Interviewer: Centromere protein S presents helices lined with leucine, isoleucine and aromatic side chains, with charged residues among them. A binder has to cover that oily surface without stranding polar groups away from water. Our candidate is a 92-residue, four-helix minibinder.

The target sequence is: MADPPSQETDHLIEAFRYTVAKLFFQQAQKDNLQVDNKAIFVLSELLLGYIEILTTDLEAFCRHGKRTTITADDVLLCCRRNESLKEKMERFLRTVNPPPPPHSFSGKKGKNNCKSV

The starting binder is: MSRSRRRLESLRRLLSQARSPESAIAVALLLPVVEDFISQISESDDEEETSEERILTAMERLVDRMEDRARGSGSRARDVVDEARRLLAELR

In silico complex, binder last:
């Protein structure tokens, strides 16, 4: 089949490195950490490696289920042994795929008796 | 080099799946994982630890989690863990 565009992958990795450096710098300011470029490089490699291992598990779950698309349930299953990561993942999932508005949000129309003619 | 190529290929597959909410969640694994690592550094209020000690400890815990997960995966996952241990040892 057609070769995948390597340029998109490079943009993702650059964006990832930028995000890691930005978040780490913000934390370093709070803690008076001195950020070394060697440490950022190693951290980025470790985080990419961890994600590769997670992706391998997610792909195996999809293959066992005869699916090609990773689901939120697959992701949460991979996080089941790490409560800290699971909590952050659940919060992120609510941001990306927010639940339907509850009845209380429908309460802005909250005049089920206002139509007394 | 084949390790770098494999890592890039895994990320690319996640990106190609980003057209749906479920695929977007898979691509977004990067943010929660990064946030979890940063929180481990922030949660260490041990006055005795230096900033370098906190970061190294968090990196060691990250590699330990990688190793625990790799035991059920296969030889490539072990290669990823071995490289992570080598990089961390070079950092000291």
């Amino acid at each position: 089949m057609a070769d995948p565009p390597s340029q998109e992958t490079d943009h993702l990795i650059e964006a990832f490195r930028y995000t890691v450096a930005k978040l780490f710098f913000q934390q370093a300011q709070k803690d008076n950490l001195q950020v070394d470029n060697k440490a950022i490089f190693v951290l980025s490699e470790l985080l990419l490696g961890y994600i590769e291992i997670l992706t391998t598990d997610l792909e195996a779950f999809c293959r066992h289920g005869k699916r090609t698309t990773i689901t939120a349930d697959d992701v949460l299953l991979c996080c089941r042994r790490n409560e800290s990561l699971k909590e952050k993942m659940e919060r992120f999932l609510r941001t990306v795929n927010p639940p339907p508005p509850p009845h209380s949000f429908s309460g802005k129309k909250g005049k089920n008796n206002c139509k007394s003619v | 080099m084949s390790r770098s190529r494999r890592r890039l290929e895994s990320l690319r597959r996640l990106l190609s799946q980003a057209r749906s909410p479920e695929s977007a969640i898979a691509v977004a694994l990067l943010l929660p994982v990064v946030e979890d690592f940063i929180s481990q550094i922030s949660e260490s209020d041990d006055e005795e630890e230096t900033s370098e000690e906190r970061i190294l400890t968090a990196m060691e815990r990250l590699v330990d989690r990688m190793e625990d997960r790799a035991r059920g995966s296969g030889s490539r996952a072990r290669d990823v863990v071995d490289e992570a241990r080598r990089l961390l040892a070079e950092l000291r």

How should we read the comparisons?

Designer: Every structure, and every gain, loss or tie in binding, is a computational estimate rather than a measurement. Each variant is compared with the parent sequence, meaning the best design up to that point. Swaps are always in the binder.

Interviewer: Does R7L+F37Q+R65Q hurt binding?

Designer: No, predicted binding is essentially unchanged. In helix 2, the binder's F37 rests against target F24 and L43, whereas glutamine lies against target L47, and the pose shifts. Position 7 has no lasting contact either way, and position 65 only grazes the target. Losing the aromatic ring seems tolerable in this combination, but a tie leaves the parent sequence in place.

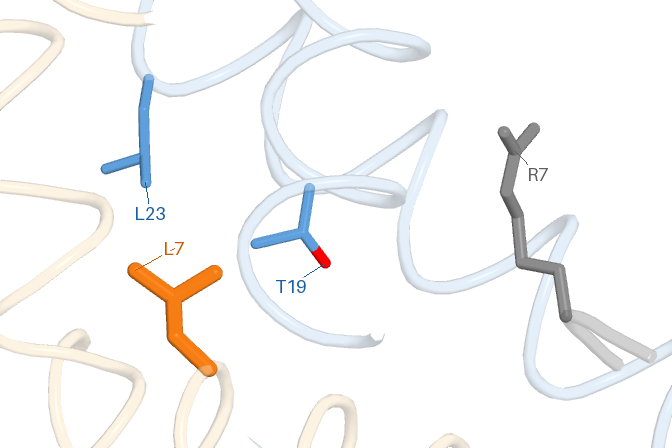
R7L near target T19 and L23, with the old binder laid onto the new pose; in close-ups the old side chain is gray, the new one orange and target residues blue. Only one of the repeated predictions is pictured each time, with dashes for its possible hydrogen bonds; the text follows the consensus of the predictions, so the two can differ.

Interviewer: L11F: good idea or bad idea for binding?

Designer: Neither, really. Modelled binding holds steady. The leucine in helix 1 touches target L12, and the bulkier phenylalanine finds no stable partner. That contact apparently matters little in this pose.

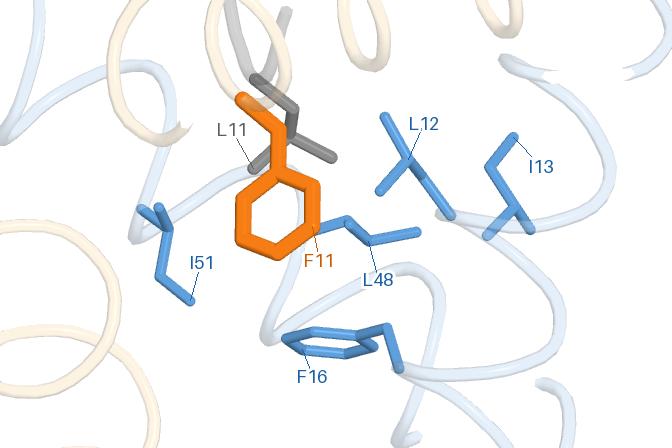
L11F with target L12, I13, F16, L48 and I51.

Interviewer: Were the binder to carry R7T, how would it fare?

Designer: Likely on par with the parent sequence. The arginine in helix 1 has no settled contact, while the shorter threonine sits against target L23. An extra contact need not bring a predicted gain.

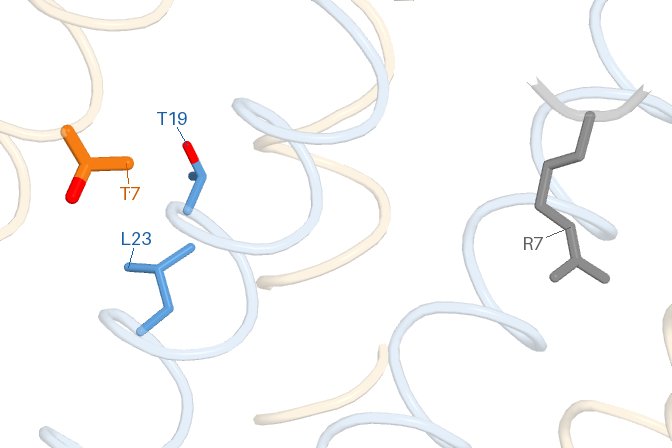
R7T near target T19 and L23, with the old binder laid onto the new pose.

Interviewer: After R6K+L30Y+L62R, does the binder bind more or less avidly?

Designer: Far less avidly, the prediction says, and no reliable bound arrangement emerges. In the parent sequence, L30 in helix 2 meets target F16 and I51, and L62 in helix 3 nestles against target L46, L47 and Y50. Binder R6 has no regular partner. A larger, more polar ring at 30 or a buried charge at 62 could disrupt these hydrophobic patches, but I can't separate the swaps.

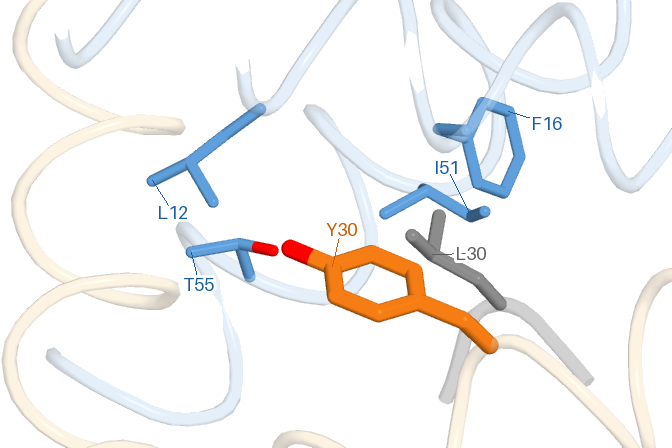
L30Y with target L12, F16, I51 and T55.

Interviewer: Would L29F+E35I be a step backward?

Designer: Yes, computed binding worsens sharply. Both sit in helix 2. Phenylalanine keeps the leucine's contact with target M89 and adds V75, while isoleucine gives up the glutamate's contact with target K88. Binder P32 also leaves that lysine, and binder D36 loses its hydrogen bond to target S84. Crowding by the ring or losing an acid beside the lysine might be responsible.

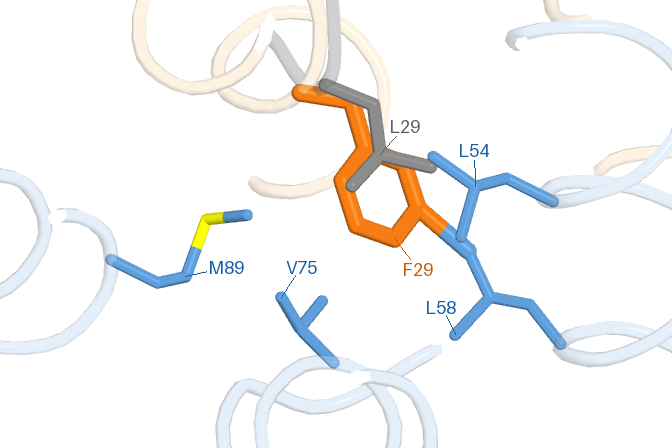
L29F with target L54, L58, V75 and M89.

Interviewer: Tag the I25A+R65Q variant: better, worse or tie.

Designer: A predicted tie. I25 in helix 2 only brushes target V75, and alanine has no lasting contact. In helix 3, glutamine skims target Y50 and N82 much as arginine does. Neither original side chain appears to contribute much.

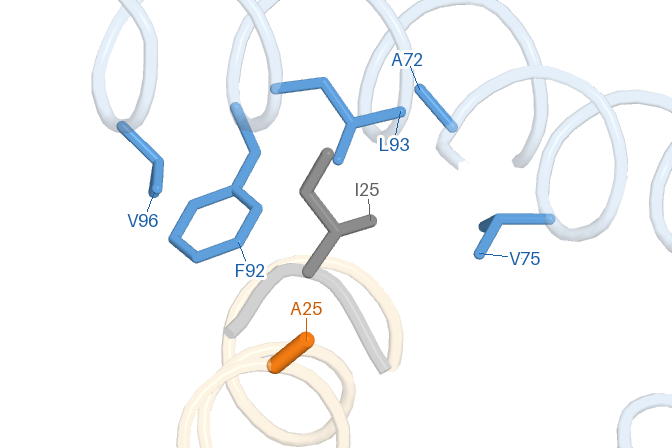
I25A with target A72, V75, F92, L93 and V96.

Interviewer: Does I41V+I55T+V63A hurt binding?

Designer: No, it is expected to stay about the same. Position 41 in helix 2 trades target F24 for L33. In helix 3, position 55 remains at the fringe of target F24, and alanine at 63 no longer reaches target L46. New contacts elsewhere, including a hydrogen bond from binder S51 to the backbone of target Q34, may offset the trimming. The starting design remains the parent sequence.

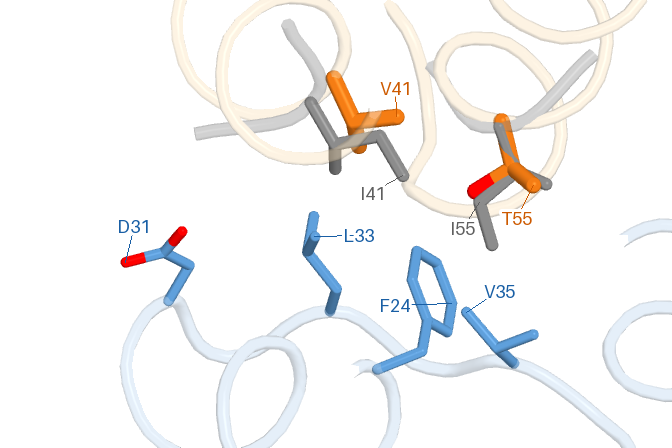
I41V and I55T with target F24, D31, L33 and V35.

Interviewer: R65E+L91M: good idea or bad idea?

Designer: Good idea, predicted affinity rises. Where arginine only skims target Y50 and N82, E65 in helix 3 hydrogen-bonds to both and leans on the tyrosine. In helix 4, methionine keeps the leucine's contacts with target A39 and V42, though not K38. A carboxylate is a good acceptor for hydroxyl and amide donors, which may explain why it engages where neutral glutamine does not. Neither swap is tested alone, however, and both enter the parent sequence.

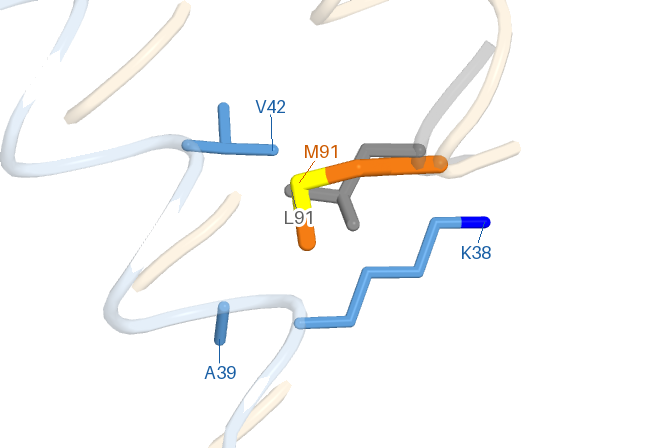
L91M with target K38, A39 and V42.

Interviewer: Were the binder to carry V27I+A84G, how would it compare?

Designer: Likely level with the new parent sequence. Despite being larger, isoleucine in helix 2 loses the valine's contact with target F16. Position 84 in helix 4 just grazes target L46 as either alanine or glycine. Both positions look peripheral here, and neither swap is kept.

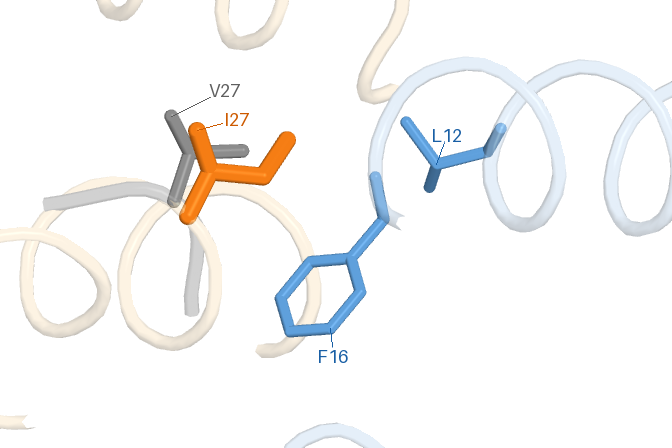
V27I with target L12 and F16.

Interviewer: After P21R, is binding more or less avid?

Designer: Apparently neither; modelled binding looks unchanged. The proline in helix 2 has no stable partner. Arginine forms a salt bridge with target E59, lies against target T68 and hydrogen-bonds to its backbone. Those contacts don't explain a tie, although the cost of immobilizing and dehydrating arginine might cancel their benefit. The swap is left behind.

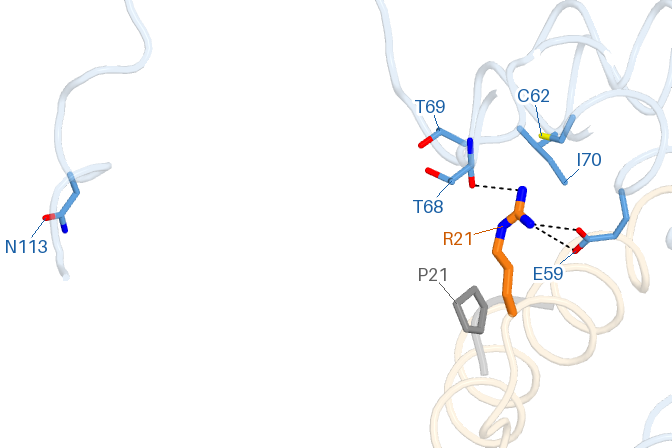
P21R with target E59, C62, T68, T69 and I70.

Interviewer: Would P32L+F37Q+A84S be a step backward?

Designer: No, a predicted step forward, and all three join the parent sequence. Leucine at 32 keeps the proline's contacts with target M89 and F92 but leaves K88. It also restores a backbone NH, which could steady helix 2. Position 37 moves from target F24 and L43 to L47 and Y50, while position 84 still only brushes target L46.

The pose shifts too, bringing binder L8 against target I13 and E52, and binder S10 against target T55. Since F37Q also appears in an earlier tie, I credit only the combination.

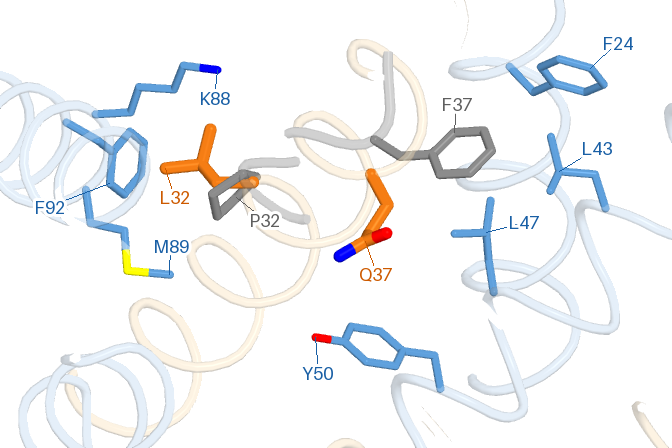
P32L and F37Q with target F24, L43, L47, Y50, K88, M89 and F92.

Interviewer: Tag R69Q+M91L: better, worse or tie.

Designer: Worse, as computed. In helix 3, glutamine loses the arginine's hydrogen bond to target Y50, gains one to D57 and keeps one to the C78 backbone. Position 91 touches target K38, A39 and V42 either way. The local contacts hardly explain the drop, but the pose shifts and helix 1 loses contacts with target I51, E52 and E59, which may be the cost. The parent sequence stands.

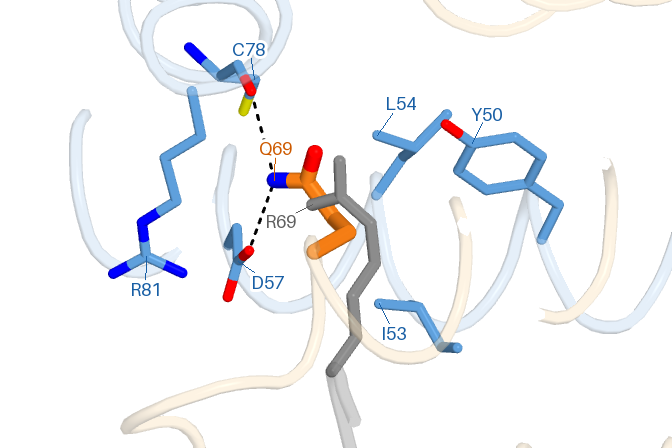
R69Q with target Y50, I53, L54, D57 and C78.

Interviewer: Does L11F hurt binding in this parent sequence?

Designer: Yes, here it lowers predicted binding. Binder L11 now sits among target I13, F16 and I51, with its backbone hydrogen-bonded to target E52. Phenylalanine loses all that and merely grazes target T55, so leucine stays. The same swap is neutral in the starting design, which suggests that size matters once this position occupies a snug site.

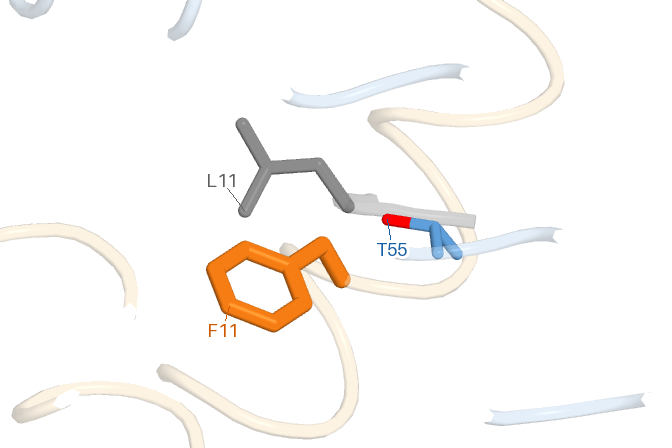
L11F near target T55, with the old binder laid onto the new pose.

Interviewer: L29P: good idea or bad idea?

Designer: Bad idea; modelled binding drops steeply. The leucine spans target A72, V75, M89, F92 and L93, and proline lets go of A72 and L93. Proline also lacks the NH needed for a helical hydrogen bond, so it may distort helix 2 as well as cover less surface. Helix 1 loses contacts too.

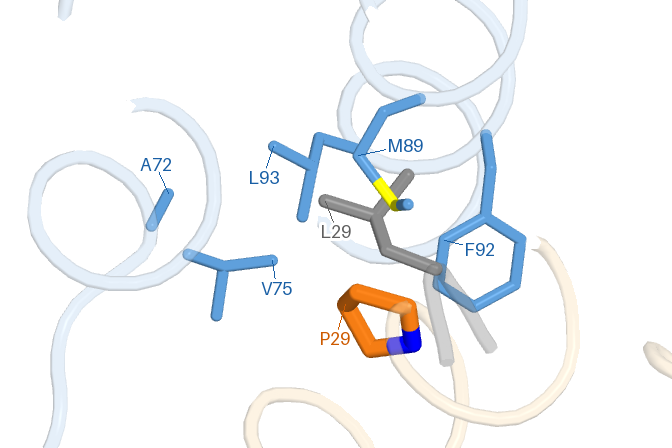
L29P with target A72, V75, M89, F92 and L93.

Interviewer: Were the binder to carry R5A+R6E+Q37E, how would it fare?

Designer: Likely far worse than the parent sequence. Alanine in helix 1 removes the salt bridge from R5 to target D10, while position 6 has no steady partner before or after. Glutamate at 37 loses the glutamine's contacts with target L47 and Y50, perhaps because a charge is harder to bury than an amide. The predicted loss can't be assigned to one swap.

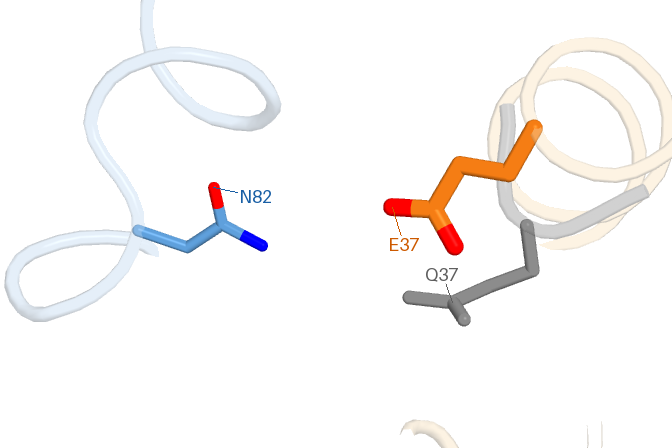
Q37E near target N82, with the old binder laid onto the new pose.

Interviewer: After I25E, does the binder hold on more or less avidly?

Designer: More avidly, by the prediction, and the swap is carried forward. Isoleucine in helix 2 touches target V96 in this pose. Glutamate instead lies along target L93 and hydrogen-bonds to target N97. Elsewhere, binder R69 gains a salt bridge with target D57, while binder D36 loses one with target K88. A nonpolar stem with a polar tip seems to suit the edge of this patch. That fits the earlier tie containing I25A, since alanine offers no such hydrogen bond.

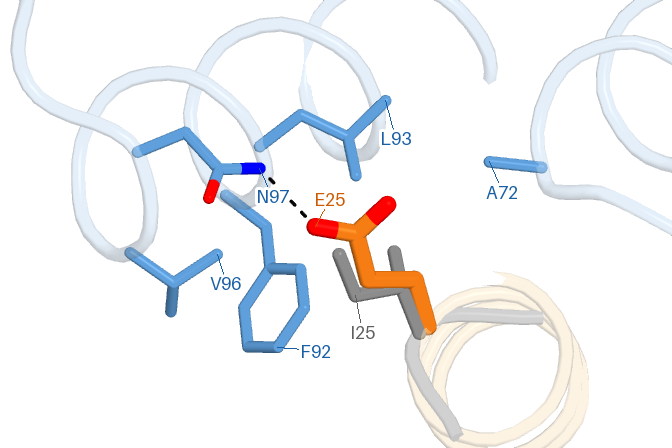
I25E with target A72, F92, L93, V96 and N97.

Interviewer: Would E9R+L15Q+V33A be a step backward?

Designer: Yes, expected binding worsens, so none is kept. In helix 1, position 9 loses its backbone hydrogen bond to target E52, and glutamine at 15 retains target L12 but loses I13 and F16. In helix 2, valine fits against target Y50, I51 and L54, whereas alanine makes only glancing contacts. Thinner hydrophobic coverage is a plausible cause, though each swap's share is unknown.

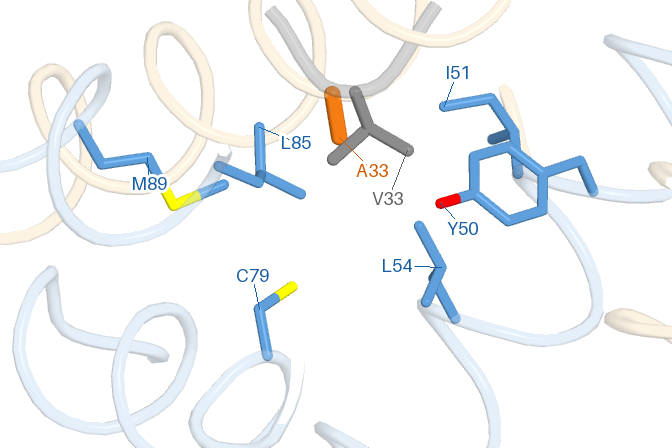
V33A with target Y50, I51, L54, L85 and M89.

Interviewer: Which design comes out best overall?

Designer: The one carrying I25E+P32L+F37Q+R65E+A84S+L91M. It is predicted to bind far better than the start, with a confidently modelled interface.

Its sequence is: MSRSRRRLESLRRLLSQARSPESAEAVALLLLVVEDQISQISESDDEEETSEERILTAMERLVDEMEDRARGSGSRARDVVDESRRLLAEMR

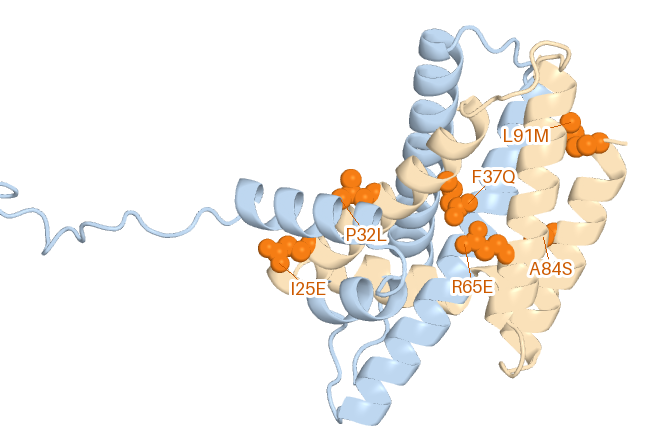
The whole final complex, with the target pale blue, the binder pale orange and side chains that differ from the start as orange spheres.

Interviewer: So what does this target want from a binder?

Designer: The predictions favor broad coverage by aliphatic side chains. Binder L11 and L15 cover target I13 and F16, and binder L29 and L32 cover target M89 and F92. Binder L30, V33 and L62 line the target helix running through L46 to L54, while binder M91 meets target A39 and V42.

Around that core, they favor polar groups with specific partners: binder E25 with target N97, E65 with target Y50, and R69 with target D57. Neutral glutamine serves at binder position 37. Only I25E shows a gain on its own; the other gains belong to combinations.

They disfavor proline at binder position 29, and phenylalanine at 11 once that position is well seated. With less certainty, because the swaps come in groups, they also argue against aromatics at 29 or 30, arginine at 62, glutamate at 37, and shrinking 33 or making 15 polar. Added contacts alone promise little, and most of the poorer variants give up contacts well beyond the swapped residue, so the predictions favor swaps that leave the rest of the interface seated.